# A Nanobody Against a Helix-and-Loop Site on a Cyanobacterial Protein

A surface that mixes charged and oily side chains sets a binder two tasks: to cover the nonpolar groups, and to avoid burying polar ones without a partner. Here that surface is formed by helices and loops of a potassium channel tetramerisation-type BTB domain-containing protein from Cyanobacteriota. The binder is a 118-residue nanobody.

Target sequence: MSKKKPLSKIVPSQPKPPESLGFSFKYLQTQNEKFSIRDRDPNYFTAFLERLRDLSTLTAQEIKMNRSQSLRCHPIKWRETTEPNGFGIPNEKELVTIPYQFSLSTNEHGRVHGFFIEDLFYIVWLDPNHNLYQ

Starting nanobody: EVQLVESGGGLVQPGGSLTLSCAASGFTISDYWMAWYRQAPGKKRELVAGVSDDGDASYMDSVKGRFTISRDNAKNSVYLQMNSLRAEDTAVYYCAARNIANGVKQYWGQGTLVTVSS

This is the structural model for those sequences.
């Protein structure tokens, strides 16, 4: 076997959908008062669902490379945030190579924080009030 | 009629340079994320470089430092400067315009072949 394959890209549990992003709520934290959506109105949830619908038509690489003002997808630098120790999820060092965030809209509804594994984005925090960056 | 037309492809030796151009007609690129993709024989199409509507550029790791994407909204055109070319860069290169909000509305060019070979 003379050719090296990128085995770390293979996900064994299910067939991958054709290159479009999927989402997982496995590590979603709803009880953190800093990242609370309890009192948000229906417009917030509409914007959230519409952003997820729209992102599901793109690949993870397209989203990571999209620097538009309305999406603002970029890595999180923990030491520059109000949460310098990271997400606090089990096995974080093994699961999260680079944490990412993206905006729900240009100037409203805040951001979503999480991480990619291949074409699956794990949502950890919903941050309507921009509390990660005081 | 909406068109994206690539040009500038050809045969080049390793270490050489090429500039790819993409001219858009039938729409204005100012509101679009513009990108170059490539597809080598037997491989999936991959995103090479993208430039946002406000000019922020990003690149796949293997081309960083060698390739530069740029846009000229006044000329309705996008460019890919490719330096220090390697055999692995051999592919058909496609220009694409994508809606920055979603991937539903997108336009693709026909492609231009870049061959890097001695």
């Amino acid at each position: 076997m003379s050719k090296k394959k990128p085995l770390s890209k293979i996900v064994p549990s299910q067939p991958k959908p054709p290159e479009s992003l999927g989402f997982s709520f496995k590590y979603l934290q709803t009880q953190n008062e800093k990242f609370s959506i309890r009192d948000r109105d229906p417009n917030y949830f509409t914007a959230f669902l519409e952003r997820l619908r729209d992102l599901s038509t793109l690949t993870a690489q397209e989203i990571k490379m999209n620097r538009s003002q309305s999406l603002r997808c970029h890595p999180i630098k923990w030491r520059e945030t109000t949460e310098p120790n990271g997400f606090g999820i089990p096995n974080e060092k093994e699961l999260v190579t680079i944490p990412y965030q993206f905006s729900l809209s240009t100037n409203e509804h805040g951001r979503v924080h999480g991480f990619f594994i291949e074409d699956l984005f794990y949502i950890v925090w919903l941050d309507p009030n921009h509390n990660l960056y005081q | 009629e909406v068109q994206l037309v690539e040009s500038g492809g050809g045969l080049v030796q390793p270490g050489g340079s090429l500039t790819l151009s993409c001219a858009a007609s039938g729409f204005t690129i100012s509101d679009y994320w513009m990108a170059w993709y490539r597809q080598a024989p037997g491989k999936k199409r991959e995103l090479v470089a993208g430039v946002s509507d406000d000019g922020d550029a990003s690149y796949m790791d293997s081309v960083k430092g060698r390739f530069t994407i740029s846009r000229d909204n006044a000329k309705n055109s996008v460019y890919l400067q490719m330096n220090s070319l390697r055999a692995e860069d051999t592919a058909v290169y496609y220009c694409a315009a994508r809606n920055i909000a979603n991937g539903v509305k997108q336009y693709w060019g026909q492609g231009t072949l870049v061959t890097v070979s001695s």

Numbering runs sequentially along each chain and follows no antibody convention. Every structure and verdict below reflects how a structure prediction model sees the interface, and none comes from an experiment. Each candidate is made from, and compared with, the working design, meaning the best so far.

## Tryptophan 33 to threonine

Changing tryptophan 33 to threonine, in the binding loop CDR1, is predicted to boost binding. The tryptophan rests against target Glu62 and Met65, whereas threonine only grazes target Asn66 and Ser68. The nanobody shifts, however, bringing its Asp53 against target Ser68 and its Arg98 against target Glu62. The gain probably comes from this repositioning more than from threonine's own contacts. This candidate becomes the working design.

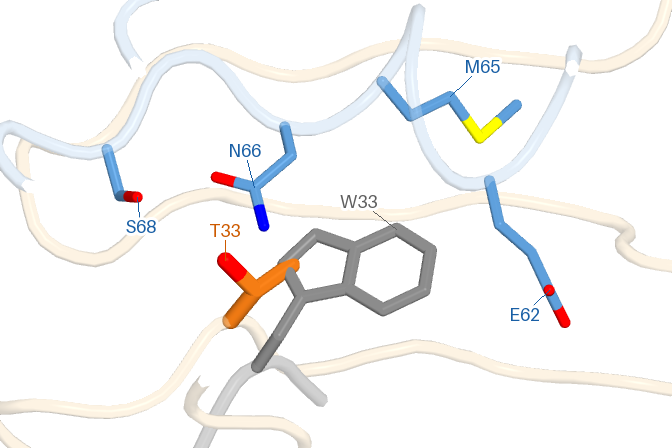
Tryptophan 33 to threonine, with the old side chain gray, the new one orange, and target Glu62, Met65, Asn66 and Ser68 blue. Here and below, any dashes link polar atoms that lie close in one sampled model; the discussion ignores those that don't recur across predictions.

## Threonine 33 to tryptophan, aspartate 54 to threonine, isoleucine 100 to leucine

A candidate combining threonine 33 to tryptophan, aspartate 54 to threonine and isoleucine 100 to leucine outperforms the working design in silico. The restored Trp33 lies against target Met65 and Asn66 and hydrogen-bonds to the Met65 backbone. In CDR2, Thr54 meets target Gln69, where aspartate only brushed Arg67. In CDR3, Leu100 keeps isoleucine's contact with target Leu71, reaches Leu58 and adds a backbone hydrogen bond to Arg51.

These gains appear to outweigh the lost packing of binder Arg98 against target Glu62, though no single substitution can take the credit. All three are carried forward.

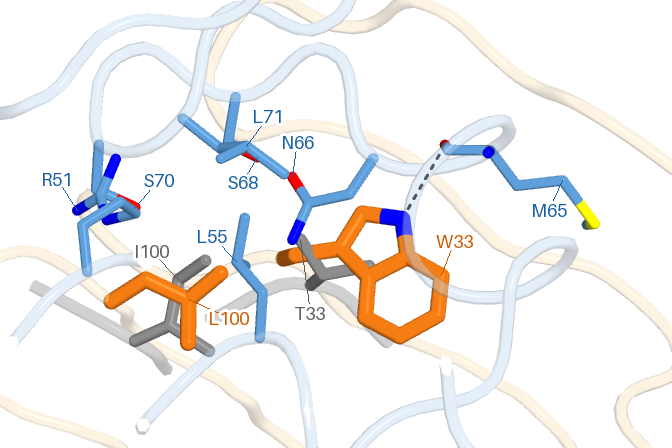
Isoleucine 100 to leucine and threonine 33 to tryptophan, with target residues including Arg51, Met65, Asn66 and Leu71.

## Threonine 28 to serine, lysine 105 to threonine, glutamine 106 to arginine

Together, threonine 28 to serine, lysine 105 to threonine and glutamine 106 to arginine are predicted to be strongly deleterious. The candidate cannot be placed reliably on the target. None of the original residues makes a steady target contact, so the contacts do not explain the loss. The working design stands.

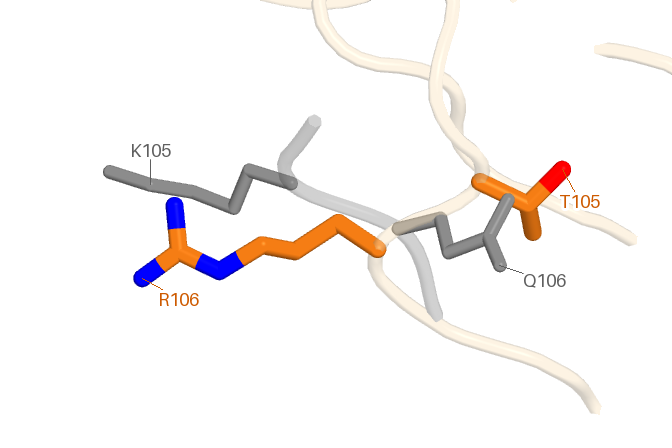
Lysine 105 to threonine and glutamine 106 to arginine, overlaid on the earlier pose, with no target residue close enough to draw.

## Leucine 100 to tyrosine

The substitution of leucine 100 to tyrosine is predicted to diminish binding. Tyrosine retains leucine's partners, adds packing with target Leu55, Asn66 and Ser70, and forms a hydrogen bond to Asn66 and a backbone one to Ser70. Binder Val104 also gains a backbone hydrogen bond to target Asp54. Accommodating the larger ring may cost more than these contacts return, and leucine stays.

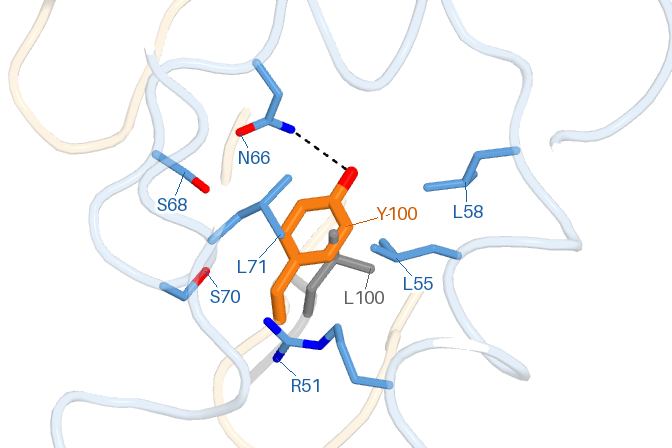
Leucine 100 to tyrosine among target Arg51, Leu55, Leu58, Asn66, Ser68, Ser70 and Leu71.

## Serine 58 to phenylalanine, alanine 101 to proline, valine 104 to phenylalanine

With serine 58 to phenylalanine, alanine 101 to proline and valine 104 to phenylalanine, the nanobody underperforms badly in silico. In the working design, Ser58 touches target Met65, Ala101 skims target Ser70, and Val104 leans on target Asp54. The candidate has no dependable binding geometry and is dropped. Either ring could crowd the interface, or proline could distort CDR3, but these effects cannot be separated.

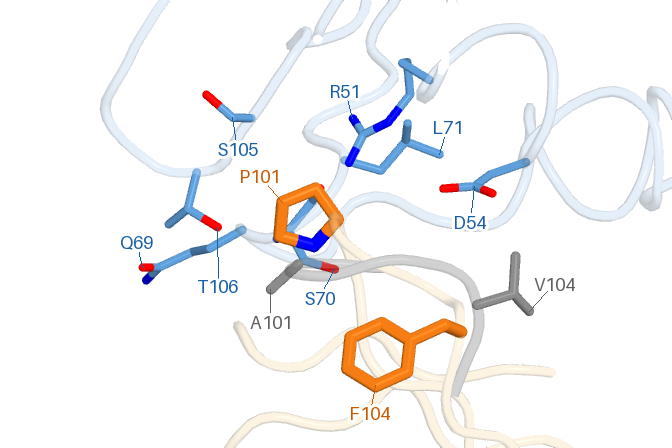
Valine 104 to phenylalanine and alanine 101 to proline, overlaid on the earlier pose near target Arg51, Asp54, Gln69 and Ser70.

## Leucine 100 to asparagine

Changing leucine 100 to asparagine is predicted to be very harmful. Leucine sits against target Leu58 and Leu71, and with asparagine no credible complex emerges. The two side chains are similar in size, which points to polarity: an amide gives up favorable contacts with water and gets little back from hydrocarbon neighbors. Leucine is retained.

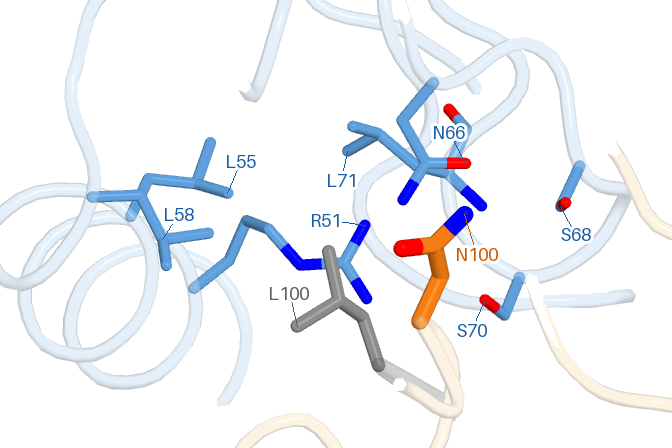
Leucine 100 to asparagine, overlaid on the earlier pose near target Arg51, Leu55, Leu58 and Leu71.

## Glycine 50 to alanine, threonine 54 to serine, valine 104 to leucine

The combination of glycine 50 to alanine, threonine 54 to serine and valine 104 to leucine is predicted to diminish binding sharply. Beforehand, binder Gly50 lightly touches target Met65, while binder Thr54 and Val104 meet target Gln69 and Asp54, respectively. Afterward, the nanobody's placement is uncertain. Even a methyl group may be too much at position 50, although the other substitutions could be responsible. None is kept.

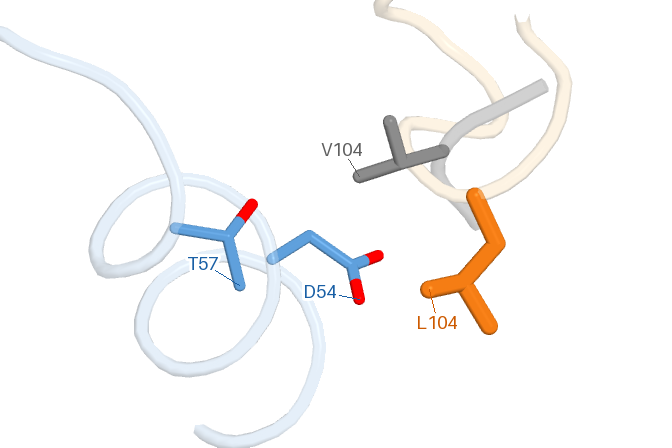
Valine 104 to leucine, overlaid on the earlier pose beside target Asp54 and Thr57.

## Tyrosine 32 to histidine, serine 52 to valine, serine 58 to threonine

Introducing tyrosine 32 to histidine, serine 52 to valine and serine 58 to threonine is predicted to be highly deleterious. Binder Tyr32 has no persistent target partner, but Ser52 fits against target Arg67 and Ser68, and Ser58 against target Met65. Valine and threonine both branch next to the backbone and may crowd this target loop, though the cause is not isolated. The candidate lacks a trustworthy pose and is set aside.

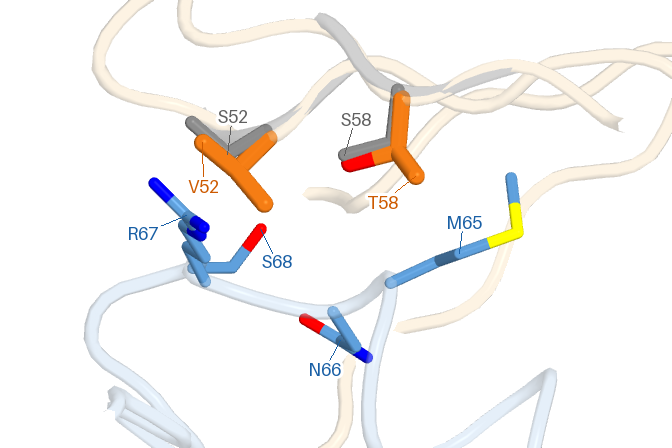
Serine 52 to valine and serine 58 to threonine, overlaid on the earlier pose along target Met65, Asn66, Arg67 and Ser68.

## Serine 52 to proline

The candidate carrying serine 52 to proline underperforms in silico. Proline meets target Arg67 and Ser68 just as serine does, so the contacts offer no explanation. Losing the hydroxyl or constraining the CDR2 backbone may matter. Serine remains.

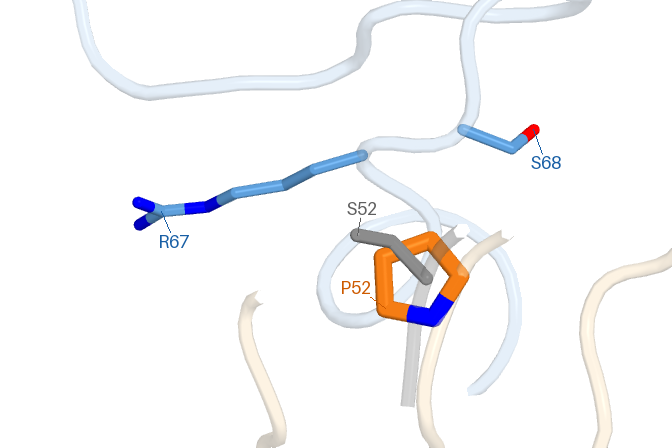
Serine 52 to proline beside target Arg67 and Ser68.

## Serine 58 to methionine

Changing serine 58 to methionine is predicted to be beneficial. Methionine keeps the contact with target Met65 and extends to Arg67. Elsewhere, binder Met60 settles against target Gln61, and binder Leu100 against target Ser70. A flexible, unbranched, nonpolar side chain plausibly suits both the target's methionine and the hydrocarbon stem of its arginine. Met58 joins the working design.

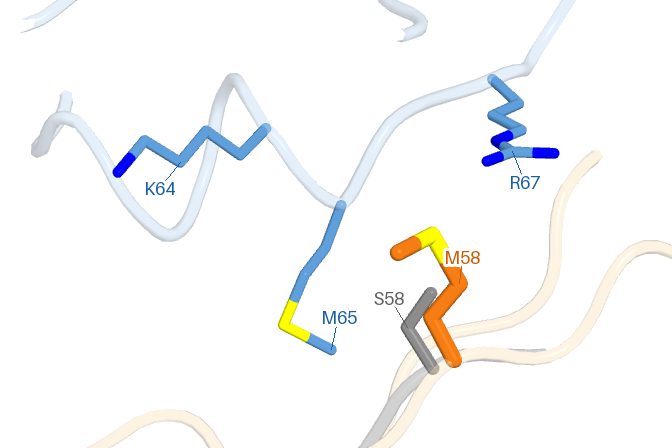
Serine 58 to methionine with target Lys64, Met65 and Arg67.

## Leucine 100 to phenylalanine

The substitution of leucine 100 to phenylalanine is predicted to be harmful. The ring preserves leucine's contacts and adds target Leu55, but target Ser68 loses its packing with binder Ser52 and its backbone hydrogen bond with binder Asp53. Extra bulk in CDR3 may therefore loosen CDR2. Since phenylalanine and tyrosine both fall short, tyrosine's hydroxyl is unlikely to be its only drawback. The working design keeps leucine.

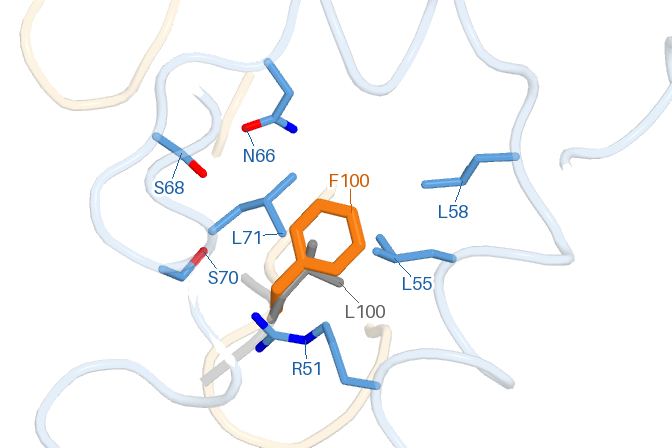
Leucine 100 to phenylalanine, with target residues including Leu55, Leu58, Ser68 and Leu71.

## Glycine 103 to tyrosine

Changing glycine 103 to tyrosine is predicted to diminish binding greatly. Glycine makes only glancing contact with target Asp54, yet the candidate finds no convincing orientation. CDR3 may need glycine's backbone freedom, or may lack room for a ring. The substitution is discarded.

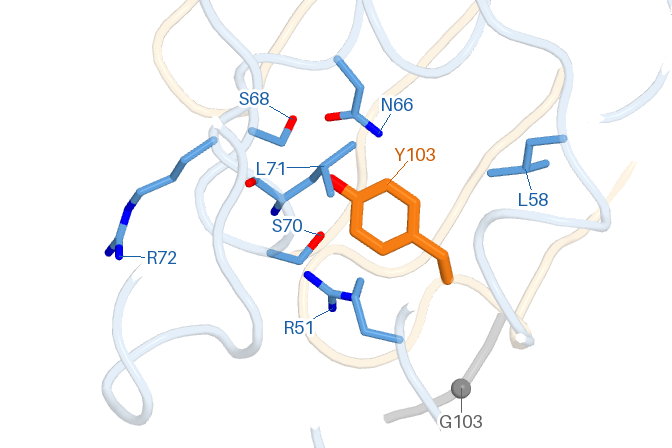
Glycine 103 to tyrosine, overlaid on the earlier pose near target Arg51, Leu58, Asn66 and Leu71.

## Serine 52 to threonine

With serine 52 to threonine, the candidate underperforms by a wide margin in silico. Serine nestles against target Arg67 and Ser68, whereas threonine leaves the complex poorly defined. Because the hydroxyl survives, the added methyl branch is the likely difficulty. That reading fits the earlier valine-containing candidate and the milder loss with proline. Serine is kept.

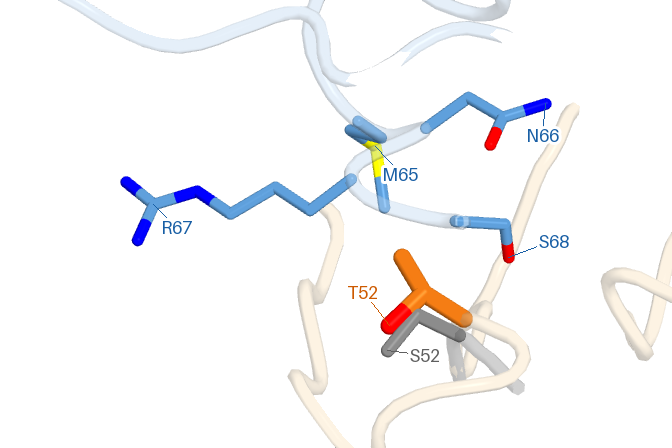
Serine 52 to threonine, overlaid on the earlier pose along target Met65, Asn66, Arg67 and Ser68.

## Tyrosine 32 to glycine

Reducing tyrosine 32 to glycine is predicted to be severely deleterious. In the working design, the tyrosine only brushes target Ser68, too little to explain why the candidate has no reliable placement. The ring may instead support the nanobody's own loops, which glycine would leave more mobile. Tyrosine stays.

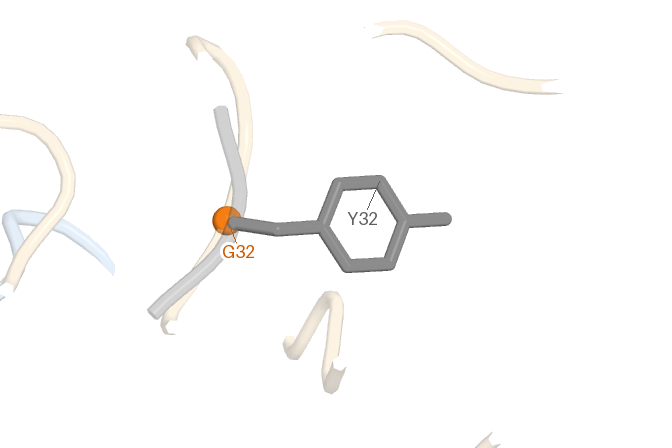
Tyrosine 32 to glycine, overlaid on the earlier pose, with no target residue near enough to show.

## Glycine 50 to tryptophan

The substitution of glycine 50 to tryptophan is predicted to be very harmful. Glycine lies just within reach of target Met65, which binder Trp33, Leu47 and Met58 already surround. A bulky indole probably cannot fit there, and no well-defined complex results. The working design is unchanged.

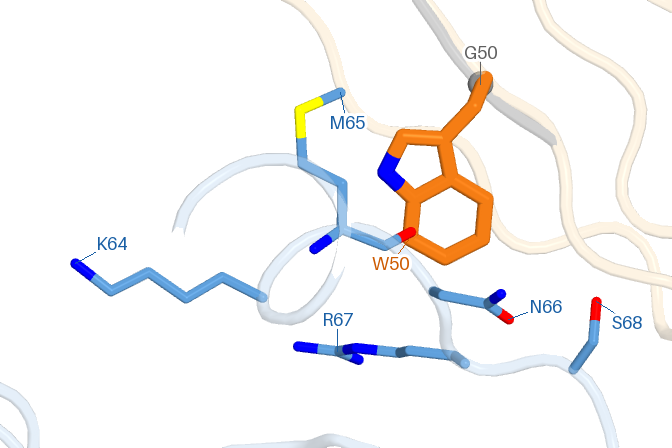
Glycine 50 to tryptophan, overlaid on the earlier pose near target Lys64, Met65, Asn66, Arg67 and Ser68.

## What the target asks of a binder

The best design is the candidate that introduces Met58. It differs from the start by aspartate 54 to threonine, serine 58 to methionine and isoleucine 100 to leucine. It far outperforms the start in silico, and its interface is predicted with confidence.

Final nanobody: EVQLVESGGGLVQPGGSLTLSCAASGFTISDYWMAWYRQAPGKKRELVAGVSDTGDAMYMDSVKGRFTISRDNAKNSVYLQMNSLRAEDTAVYYCAARNLANGVKQYWGQGTLVTVSS

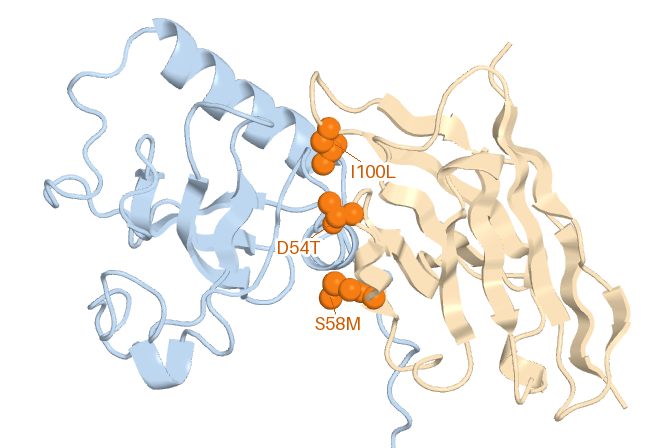
The whole final complex, with the target pale blue, the binder pale orange and the side chains that differ from the start as orange spheres.

The predictions favor a largely nonpolar collar around target Met65, built from binder Trp33, Leu47, Met58 and Met60. Position 58 does well with a long, flexible side chain. The value of Trp33 may depend on context, since threonine outperforms it in the starting background. Against target Leu58 and Leu71, binder position 100 is best served by leucine, ahead of the aromatic rings and far ahead of a polar amide.

Polar partners complete the modelled interface. Target Glu62 takes a salt bridge from binder Arg98 and a hydrogen bond from binder Tyr37. The target loop from Arg67 to Gln69 is met by binder Ser52, Asp53 and Thr54, with Asp53 supplying hydrogen bonds.

The predictions disfavor branching or proline at binder position 52, large rings in place of Gly50 or Gly103, and removal of the Tyr32 side chain. Overall, they favor well-fitted nonpolar side chains over the target's methionine and leucines, with small residues kept wherever room appears scarce.